A minibinder for the RCK C-terminal domain of NhaP2

The surface this binder covers is a set of beta strands and their adjoining loops on the RCK C-terminal domain of NhaP2, a K(+)/H(+) antiporter from Shewanella sp. The binder is a helical protein of 86 residues.

Target sequence: SGVEIYPSSEWEVFVYRLSENKWCIGEPLKRLSMPDGTRIAAVFRHNTLLHPSGSTCLEAGDILCVLGQEKSLEALSNLFSQ

Starting binder sequence: MSKDELLKALGLSKASRLMLKYMRAAVKIGELKKRKASEKKINKAKKEAENIMKELEDTDAPEEFGNSSEEIAKNFGGDLINFALQ

Predicted structure:
């Protein structure tokens, strides 16, 4: 066996505020093409913390918390910032 | 500007920002378990998550979120540990 390298954790929580003009509004989470190694960790809606499921539908005003690594930032921004 | 200042600008309360720290700590536990890191490293990461939960409990988080501390630990701690472990 070789030496196993444990890189320092680069996990980050990316935060996106969803405006009404985002294409993802009204879509259930299971329909989103999330990049590999990412996951929607939480949704803040009207000061409430929602535990996301595949059937959760995004609404304007939601603050979406996405877990991922820095390498996923561009793909996540393309998904949630346009 | 710091990440915390950006989160404040988005309107996230102190409780919500601590929640983000808690979720990040949970993922670290799962990642360490997946890598089969030493029990000492895993226990240190668990203690860090416990300390953040104690800070959360000192806020209005249960009332603000509509979630008990137990629900938070399960749905936003344990779930993320399992995600990172897989």
């Amino acid at each position: 066996s070789g030496v196993e390298i444990y890189p320092s954790s680069e996990w980050e929580v990316f935060v996106y505020r969803l405006s009404e003009n985002k294409w993802c509004i009204g879509e259930p989470l299971k329909r989103l093409s999330m990049p590999d190694g990412t996951r929607i960790a939480a949704v803040f809606r009207h000061n409430t913390l929602l535990h996301p499921s595949g059937s959760t539908c995004l609404e304007a005003g939601d603050i979406l918390c996405v877990l991922g690594q820095e390498k996923s930032l561009e793909a996540l921004s393309n998904l949630f910032s346009q | 500007m710091s990440k915390d200042e950006l989160l404040k600008a988005l309107g996230l309360s102190k409780a919500s920002r601590l929640m983000l720290k808690y979720m990040r700590a949970a993922v670290k536990i799962g990642e360490l378990k997946k890598r089969k890191a030493s029990e000492k490293k895993i226990n240190k990461a668990k203690k860090e998550a416990e300390n953040i939960m104690k800070e959360l409990e000192d806020t209005d988080a249960p009332e603000e979120f509509g979630n008990s501390s137990e629900e938070i630990a399960k749905n936003f701690g344990g779930d993320l540990i399992n995600f990172a472990l897989q």

Every structure and every effect on binding described here comes from computation, with no experiment behind it. Each round mutates the best design so far and is judged against it, and mutations carry forward only when predicted binding improves.

Round 1 changes Glu31 to Gln, Arg35 to Lys and Asn75 to Ile. In helix 2, Glu31 hydrogen bonds to target Ser9 and rests against Trp11, while Arg35 has no steady partner. In helix 5, Asn75 touches target His51 and bonds to it through its own backbone. With these mutations, the binder is predicted to bind much like the starting design, which stays. Gln31 meets target Glu10 and Trp11 and bonds to the Trp11 backbone, Lys35 forms a salt bridge with Glu10, and Ile75 touches His51 without the hydrogen bond. Gains and losses may cancel.

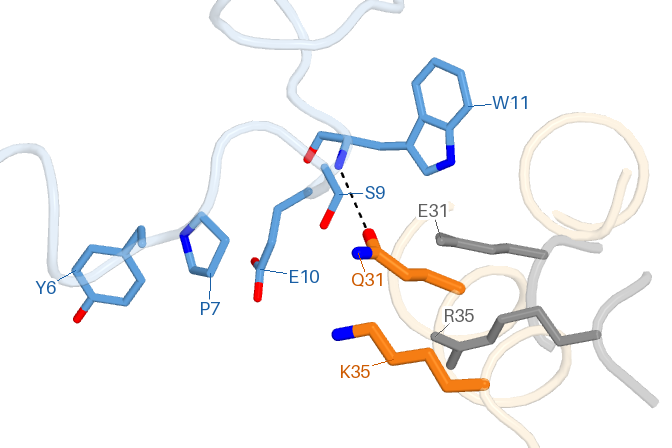
Glu31 to Gln and Arg35 to Lys near target Ser9, Glu10 and Trp11, with old side chains gray, new ones orange and target residues blue. These views use one predicted model apiece and draw its polar contacts as dashes; the description keeps to bonds found in a majority of the models.

Round 2 changes Asn67 to Met, in a binder loop where the asparagine hydrogen bonds to the backbone of target Leu49. The model says this leaves the interface about as strong, so Asn67 stays. Methionine lies against Leu49, and that nonpolar contact may make up for the missing bond.

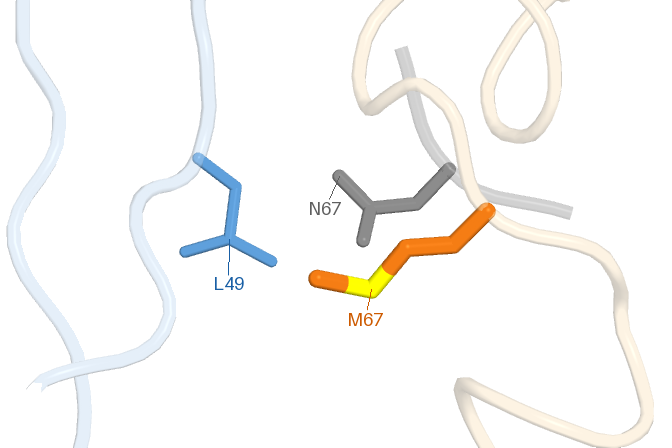
Asn67 to Met beside target Leu49.

Round 3 changes Phe65 to Pro in helix 4, where the ring rests on target Phe44 and Leu49. For the binder carrying proline, predicted association is strongly disfavored. The model finds no reliable placement for this variant. Proline probably both gives up hydrophobic contact and distorts the helix, since it lacks the backbone amide hydrogen that helices use.

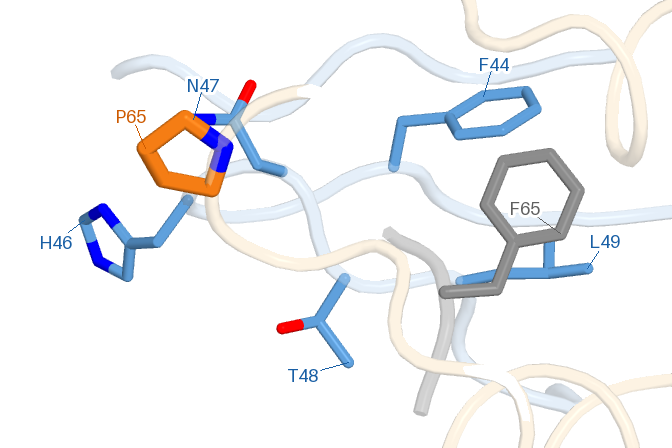
Phe65 to Pro, overlaid on the earlier design's pose, near target Phe44 and Leu49.

Round 4 changes Leu80 to Lys in helix 5, where leucine covers target Ala41. Once lysine is in place, the binder is expected to bind far more loosely, and its position on the target becomes uncertain. A likely cause is the cost of burying a charge over a nonpolar spot, especially close to the target's positive Arg39.

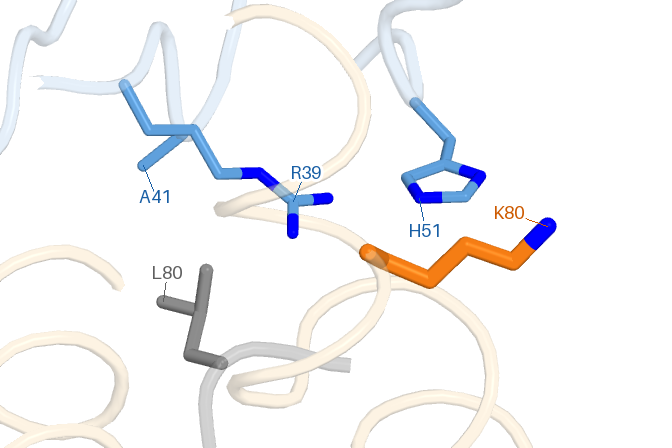
Leu80 to Lys, overlaid on the earlier design's pose, near target Arg39, Ala41 and His51.

Round 5 changes Phe83 to Leu. This helix 5 ring touches target Trp11, Thr38, Arg39 and Leu67. In the variant, the binder's computed hold is essentially unchanged, and Phe83 stays. Leucine reaches only Arg39 and Leu67, while binder Leu20 and Arg24 pick up target Val15 and Val13, respectively. A smaller hydrophobic side chain seems sufficient, perhaps helped by these adjustments.

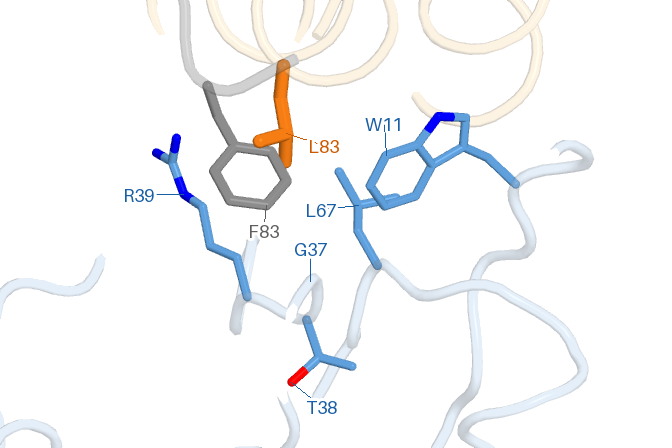
Phe83 to Leu among target Trp11, Thr38, Arg39 and Leu67.

Round 6 changes Lys3 to Phe, Leu10 to Arg and Phe83 to Glu. In helix 1, Lys3 forms a salt bridge with target Glu12 and Leu10 touches target Val15, while Phe83 occupies the patch just described. With these mutations, the binder is predicted to bind far more loosely. No dependable bound structure emerges. Removing a salt bridge and putting charges at hydrophobic contacts could each hurt, but their effects cannot be separated here.

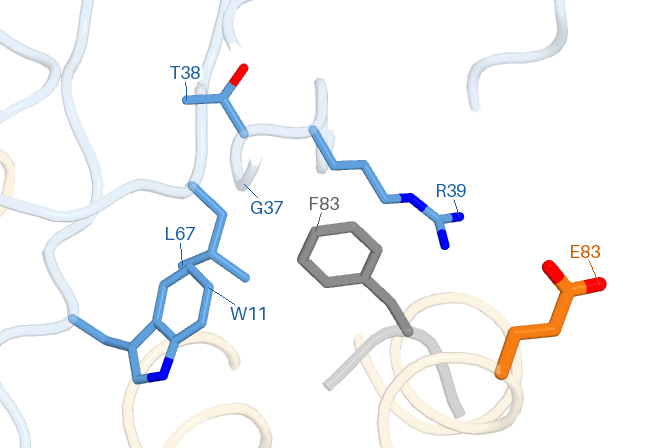
Phe83 to Glu, overlaid on the earlier design's pose, near target Trp11, Arg39 and Leu67.

Round 7 changes Asp79 to Tyr in helix 5, where aspartate forms a salt bridge with target Arg39. The model says this weakens the interface. Tyrosine still hydrogen bonds to Arg39, but a neutral side chain probably replaces the charge attraction poorly. Nearby, binder Asn75 also stops resting against target His51.

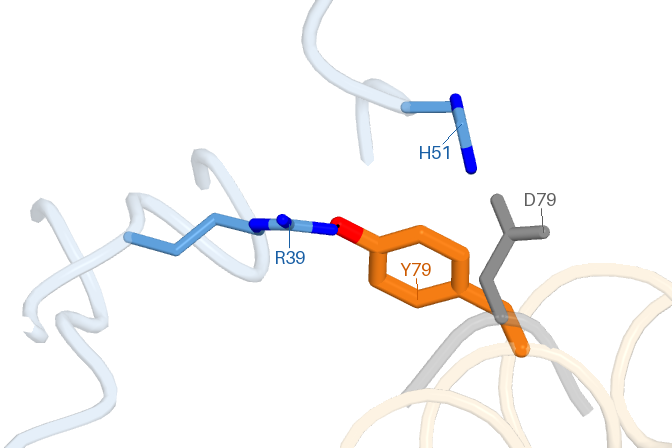
Asp79 to Tyr beside target Arg39 and His51.

Round 8 changes Phe65 to Val, returning to the contact with target Phe44 and Leu49. For the binder carrying valine, modelled association is disfavored relative to the best design so far. Its placement is too uncertain to read contacts from. Valine is short and branches next to the backbone, so it may both reach the target poorly and suit the helix less well.

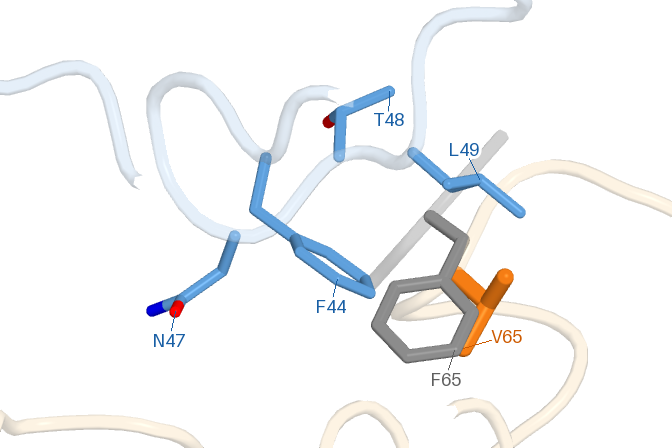
Phe65 to Val near target Phe44 and Leu49.

Round 9 changes Phe65 to Tyr at the same contact. Once tyrosine is in place, the binder is predicted to bind about as before, so the mutation is not kept. The ring still lies on target Phe44 and Leu49, and the added hydroxyl appears to contribute little.

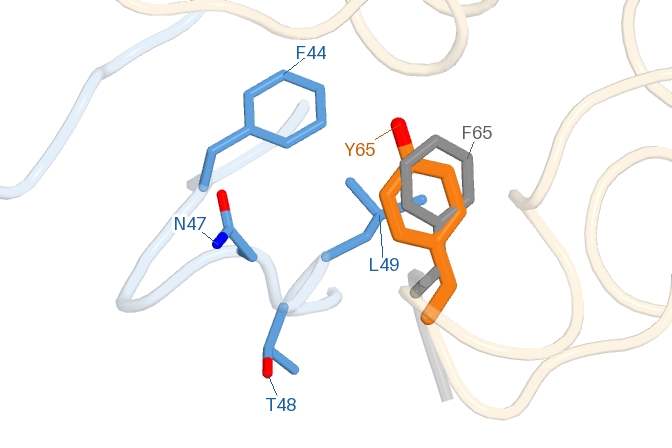
Phe65 to Tyr near target Phe44 and Leu49.

Round 10 changes Val27 to Ser in helix 2, where valine sits against target Trp11 and Leu67. In this variant, the binder's predicted hold is weaker. Serine keeps the same neighbors, but a small polar group probably covers them less effectively. An unchanged set of partners can conceal a poorer chemical match.

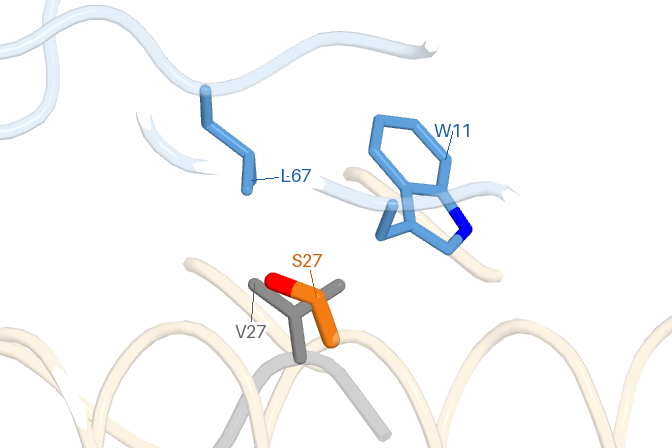
Val27 to Ser beside target Trp11 and Leu67.

Round 11 changes Glu31 to Gln alone, at the residue that bonds to target Ser9 and touches Trp11. With this mutation, the binder is predicted to bind more tightly, and it becomes the best design so far. Gln31 lies against target Glu10 and Trp11, and binder Arg24 trades its salt bridge with target Glu12 for a hydrogen bond to the Val13 backbone. Removing a negative charge near Glu10 and Glu12 plausibly relieves repulsion. The other mutations in round 1 apparently masked this benefit.

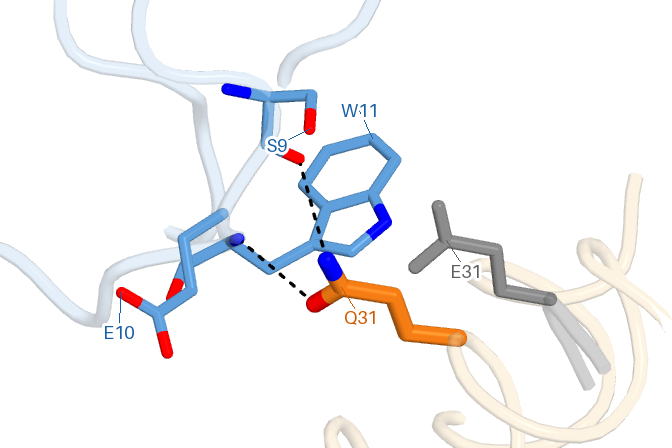
Glu31 to Gln beside target Ser9, Glu10 and Trp11.

Round 12 changes Phe65 to Leu, again replacing the ring on target Phe44 and Leu49. The model says this strengthens the interface, and Leu65 carries forward with Gln31. Leucine keeps those partners, and its backbone now hydrogen bonds to that of Leu49. Binder Asn67 regains its bond to Leu49, lost in round 11, and the backbones of binder Ser13 and Ala84 bond to target Asn47 and Trp11, respectively. Leucine may let the chains settle closer than an aromatic ring does, while offering more reach and a better helical fit than valine or proline.

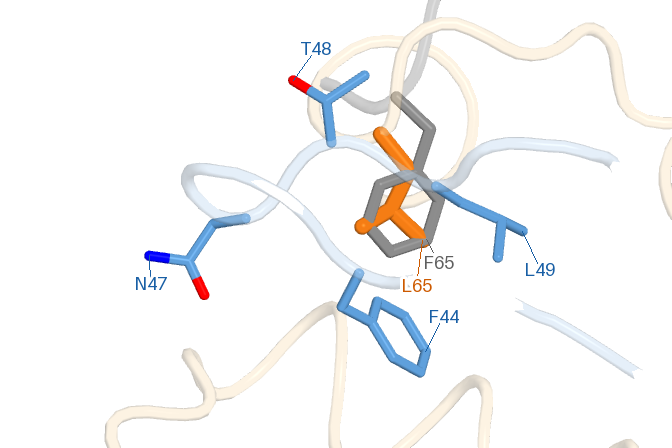
Phe65 to Leu near target Phe44, Asn47 and Leu49.

Round 13 changes Leu12 to Pro in the loop after helix 1, where leucine contacts target Phe44 and Ile63. For the binder carrying this proline, computed association is strongly disfavored. Proline makes no lasting contact, the binder shifts, and its Ser13 loses the bond to target Asn47. Binder Leu10 and Met23 also lose contacts, which suggests that Leu12 anchors the surrounding region.

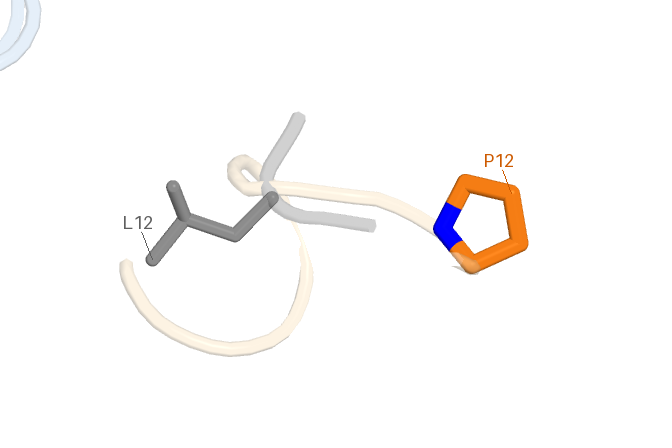
Leu12 to Pro, with the old binder overlaid on the new pose and no target residue near enough to draw.

Round 14 changes Lys34 to Trp, at a helix 2 position with no steady target partner. Once tryptophan is in place, the binder is expected to bind much as before, and Lys34 stays. Tryptophan finds no partner either, so its extra bulk seems to go unused.

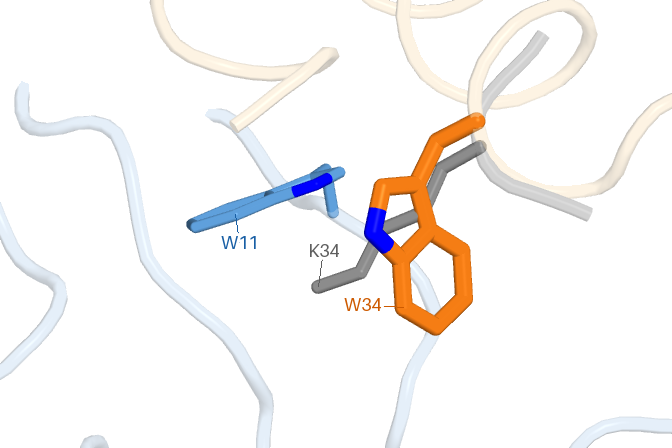
Lys34 to Trp, shown with target Trp11.

Round 15 changes Leu7 to Gly, Val27 to Ser and Lys34 to Met. Leu7, in helix 1, rests on target Val15, Val27 touches target Trp11 and Leu67, and Lys34 has no regular contact. In this variant, the binder's modelled hold is far weaker. Neither Gly7 nor Met34 engages the target, and Ser27 keeps only Leu67. Serine is already unfavorable alone in round 10, and glycine may add to the damage by removing a contact and loosening its helix.

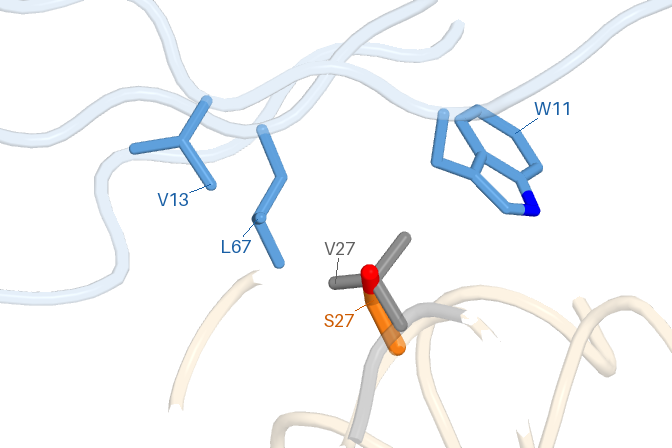
Val27 to Ser near target Trp11, Val13 and Leu67.

Round 16 changes Asn67 to Met, now alongside Gln31 and Leu65. Here the asparagine both touches target Leu49 and bonds to its backbone. With this mutation, the binder is predicted to bind more loosely. Methionine keeps the contact but loses the bond. The same mutation is neutral in round 2, so the bond may matter more beside the backbone pairing made by Leu65, though the contacts do not settle this.

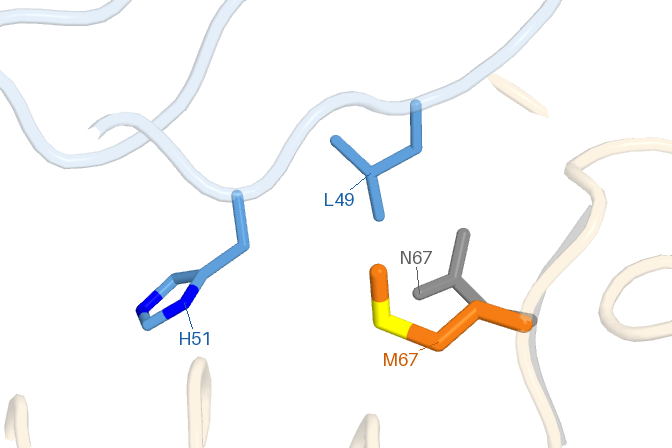
Asn67 to Met near target Leu49 and His51.

Round 17 changes Gln31 to Val. In the best design so far, this glutamine lies against target Ser9 and Trp11. The model says valine weakens the interface. It touches only Trp11, and binder Leu20 loses target Val13. Taken with round 11, this suggests that the site suits a long side chain that is polar but uncharged.

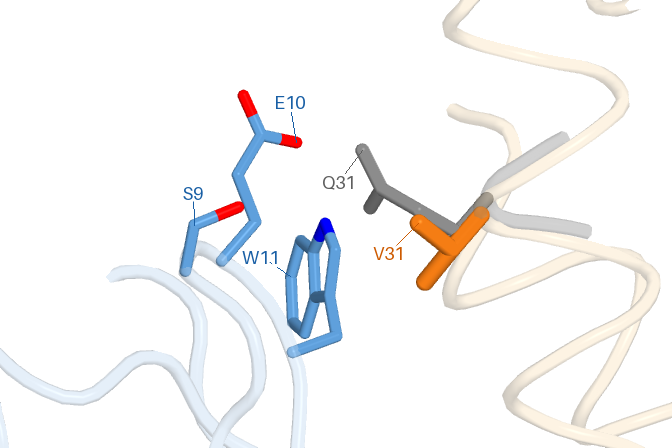
Gln31 to Val beside target Ser9, Glu10 and Trp11.

Round 18 changes Leu6 to Phe, Leu80 to Ile and Ala84 to Ile. Leu6, in helix 1, has no steady partner. In helix 5, Leu80 covers target Ala41, and Ala84 touches target Trp11 and bonds to it through its own backbone. For the binder carrying all three, predicted association is favored, and they are kept. Ile80 reaches target Leu67 as well as Ala41, Ile84 rests on Trp11 without the bond, and Phe6 makes no consistent contact. Binder Phe83 gains target Gly37, while binder Val27 gives up Leu67. Fuller hydrophobic packing by helix 5 is a plausible reason, but no mutation here is tested alone.

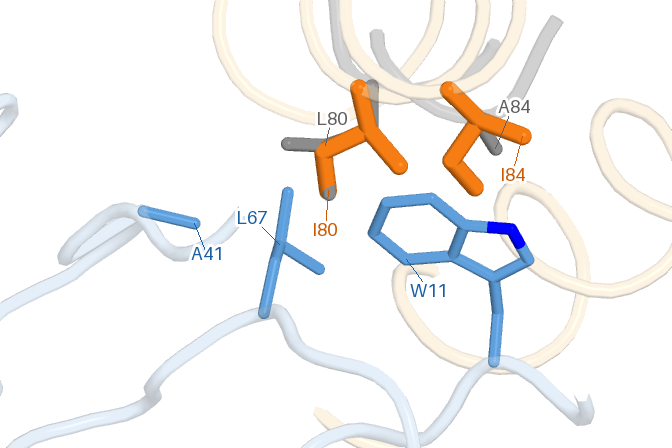
Leu80 to Ile and Ala84 to Ile near target Trp11, Ala41 and Leu67.

The best design overall is that of round 18, combining Leu6 to Phe, Glu31 to Gln, Phe65 to Leu, Leu80 to Ile and Ala84 to Ile. It is predicted to bind far better than the start, and its interface is modelled with confidence.

Final binder sequence: MSKDEFLKALGLSKASRLMLKYMRAAVKIGQLKKRKASEKKINKAKKEAENIMKELEDTDAPEELGNSSEEIAKNFGGDIINFILQ

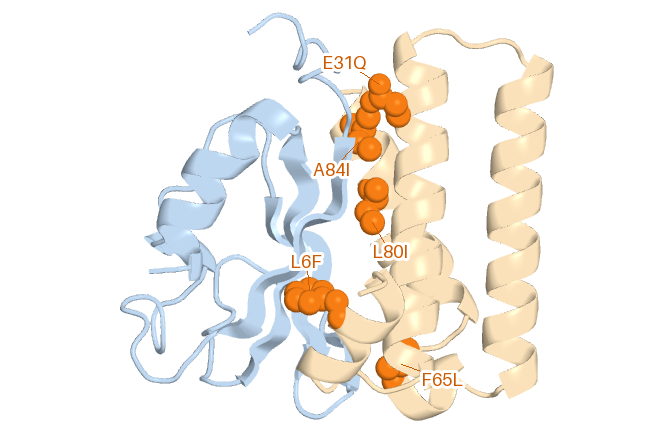
The whole final complex, with the target pale blue, the binder pale orange and side chains that differ from the start as orange spheres.

Against this target, the predictions favor broad hydrophobic cover of the strands. Binder Leu12 belongs over target Phe44 and Ile63, and binder position 65, beside target Leu49, does best with leucine while tolerating phenylalanine or tyrosine. The target patch of Trp11, Ala41 and Leu67 suits nonpolar side chains at binder positions 27, 80, 83 and 84. Binder Leu7, Met19, Leu20, Met23 and Phe76 complete the modelled cover, although none is varied alone.

Around that core, the predictions favor matched polar groups on the binder: a neutral glutamine at 31 near target Glu10 and Trp11, an asparagine at 67 for the target's Leu49 backbone, and an aspartate at 79 near target Arg39. Extra bulk at binder position 34 brings no expected gain. The choices to avoid are proline at 12 or 65, valine at 31 or 65, serine at 27 and lysine at 80, and probably any other mutation that strips a hydrophobic contact or puts a charge into one.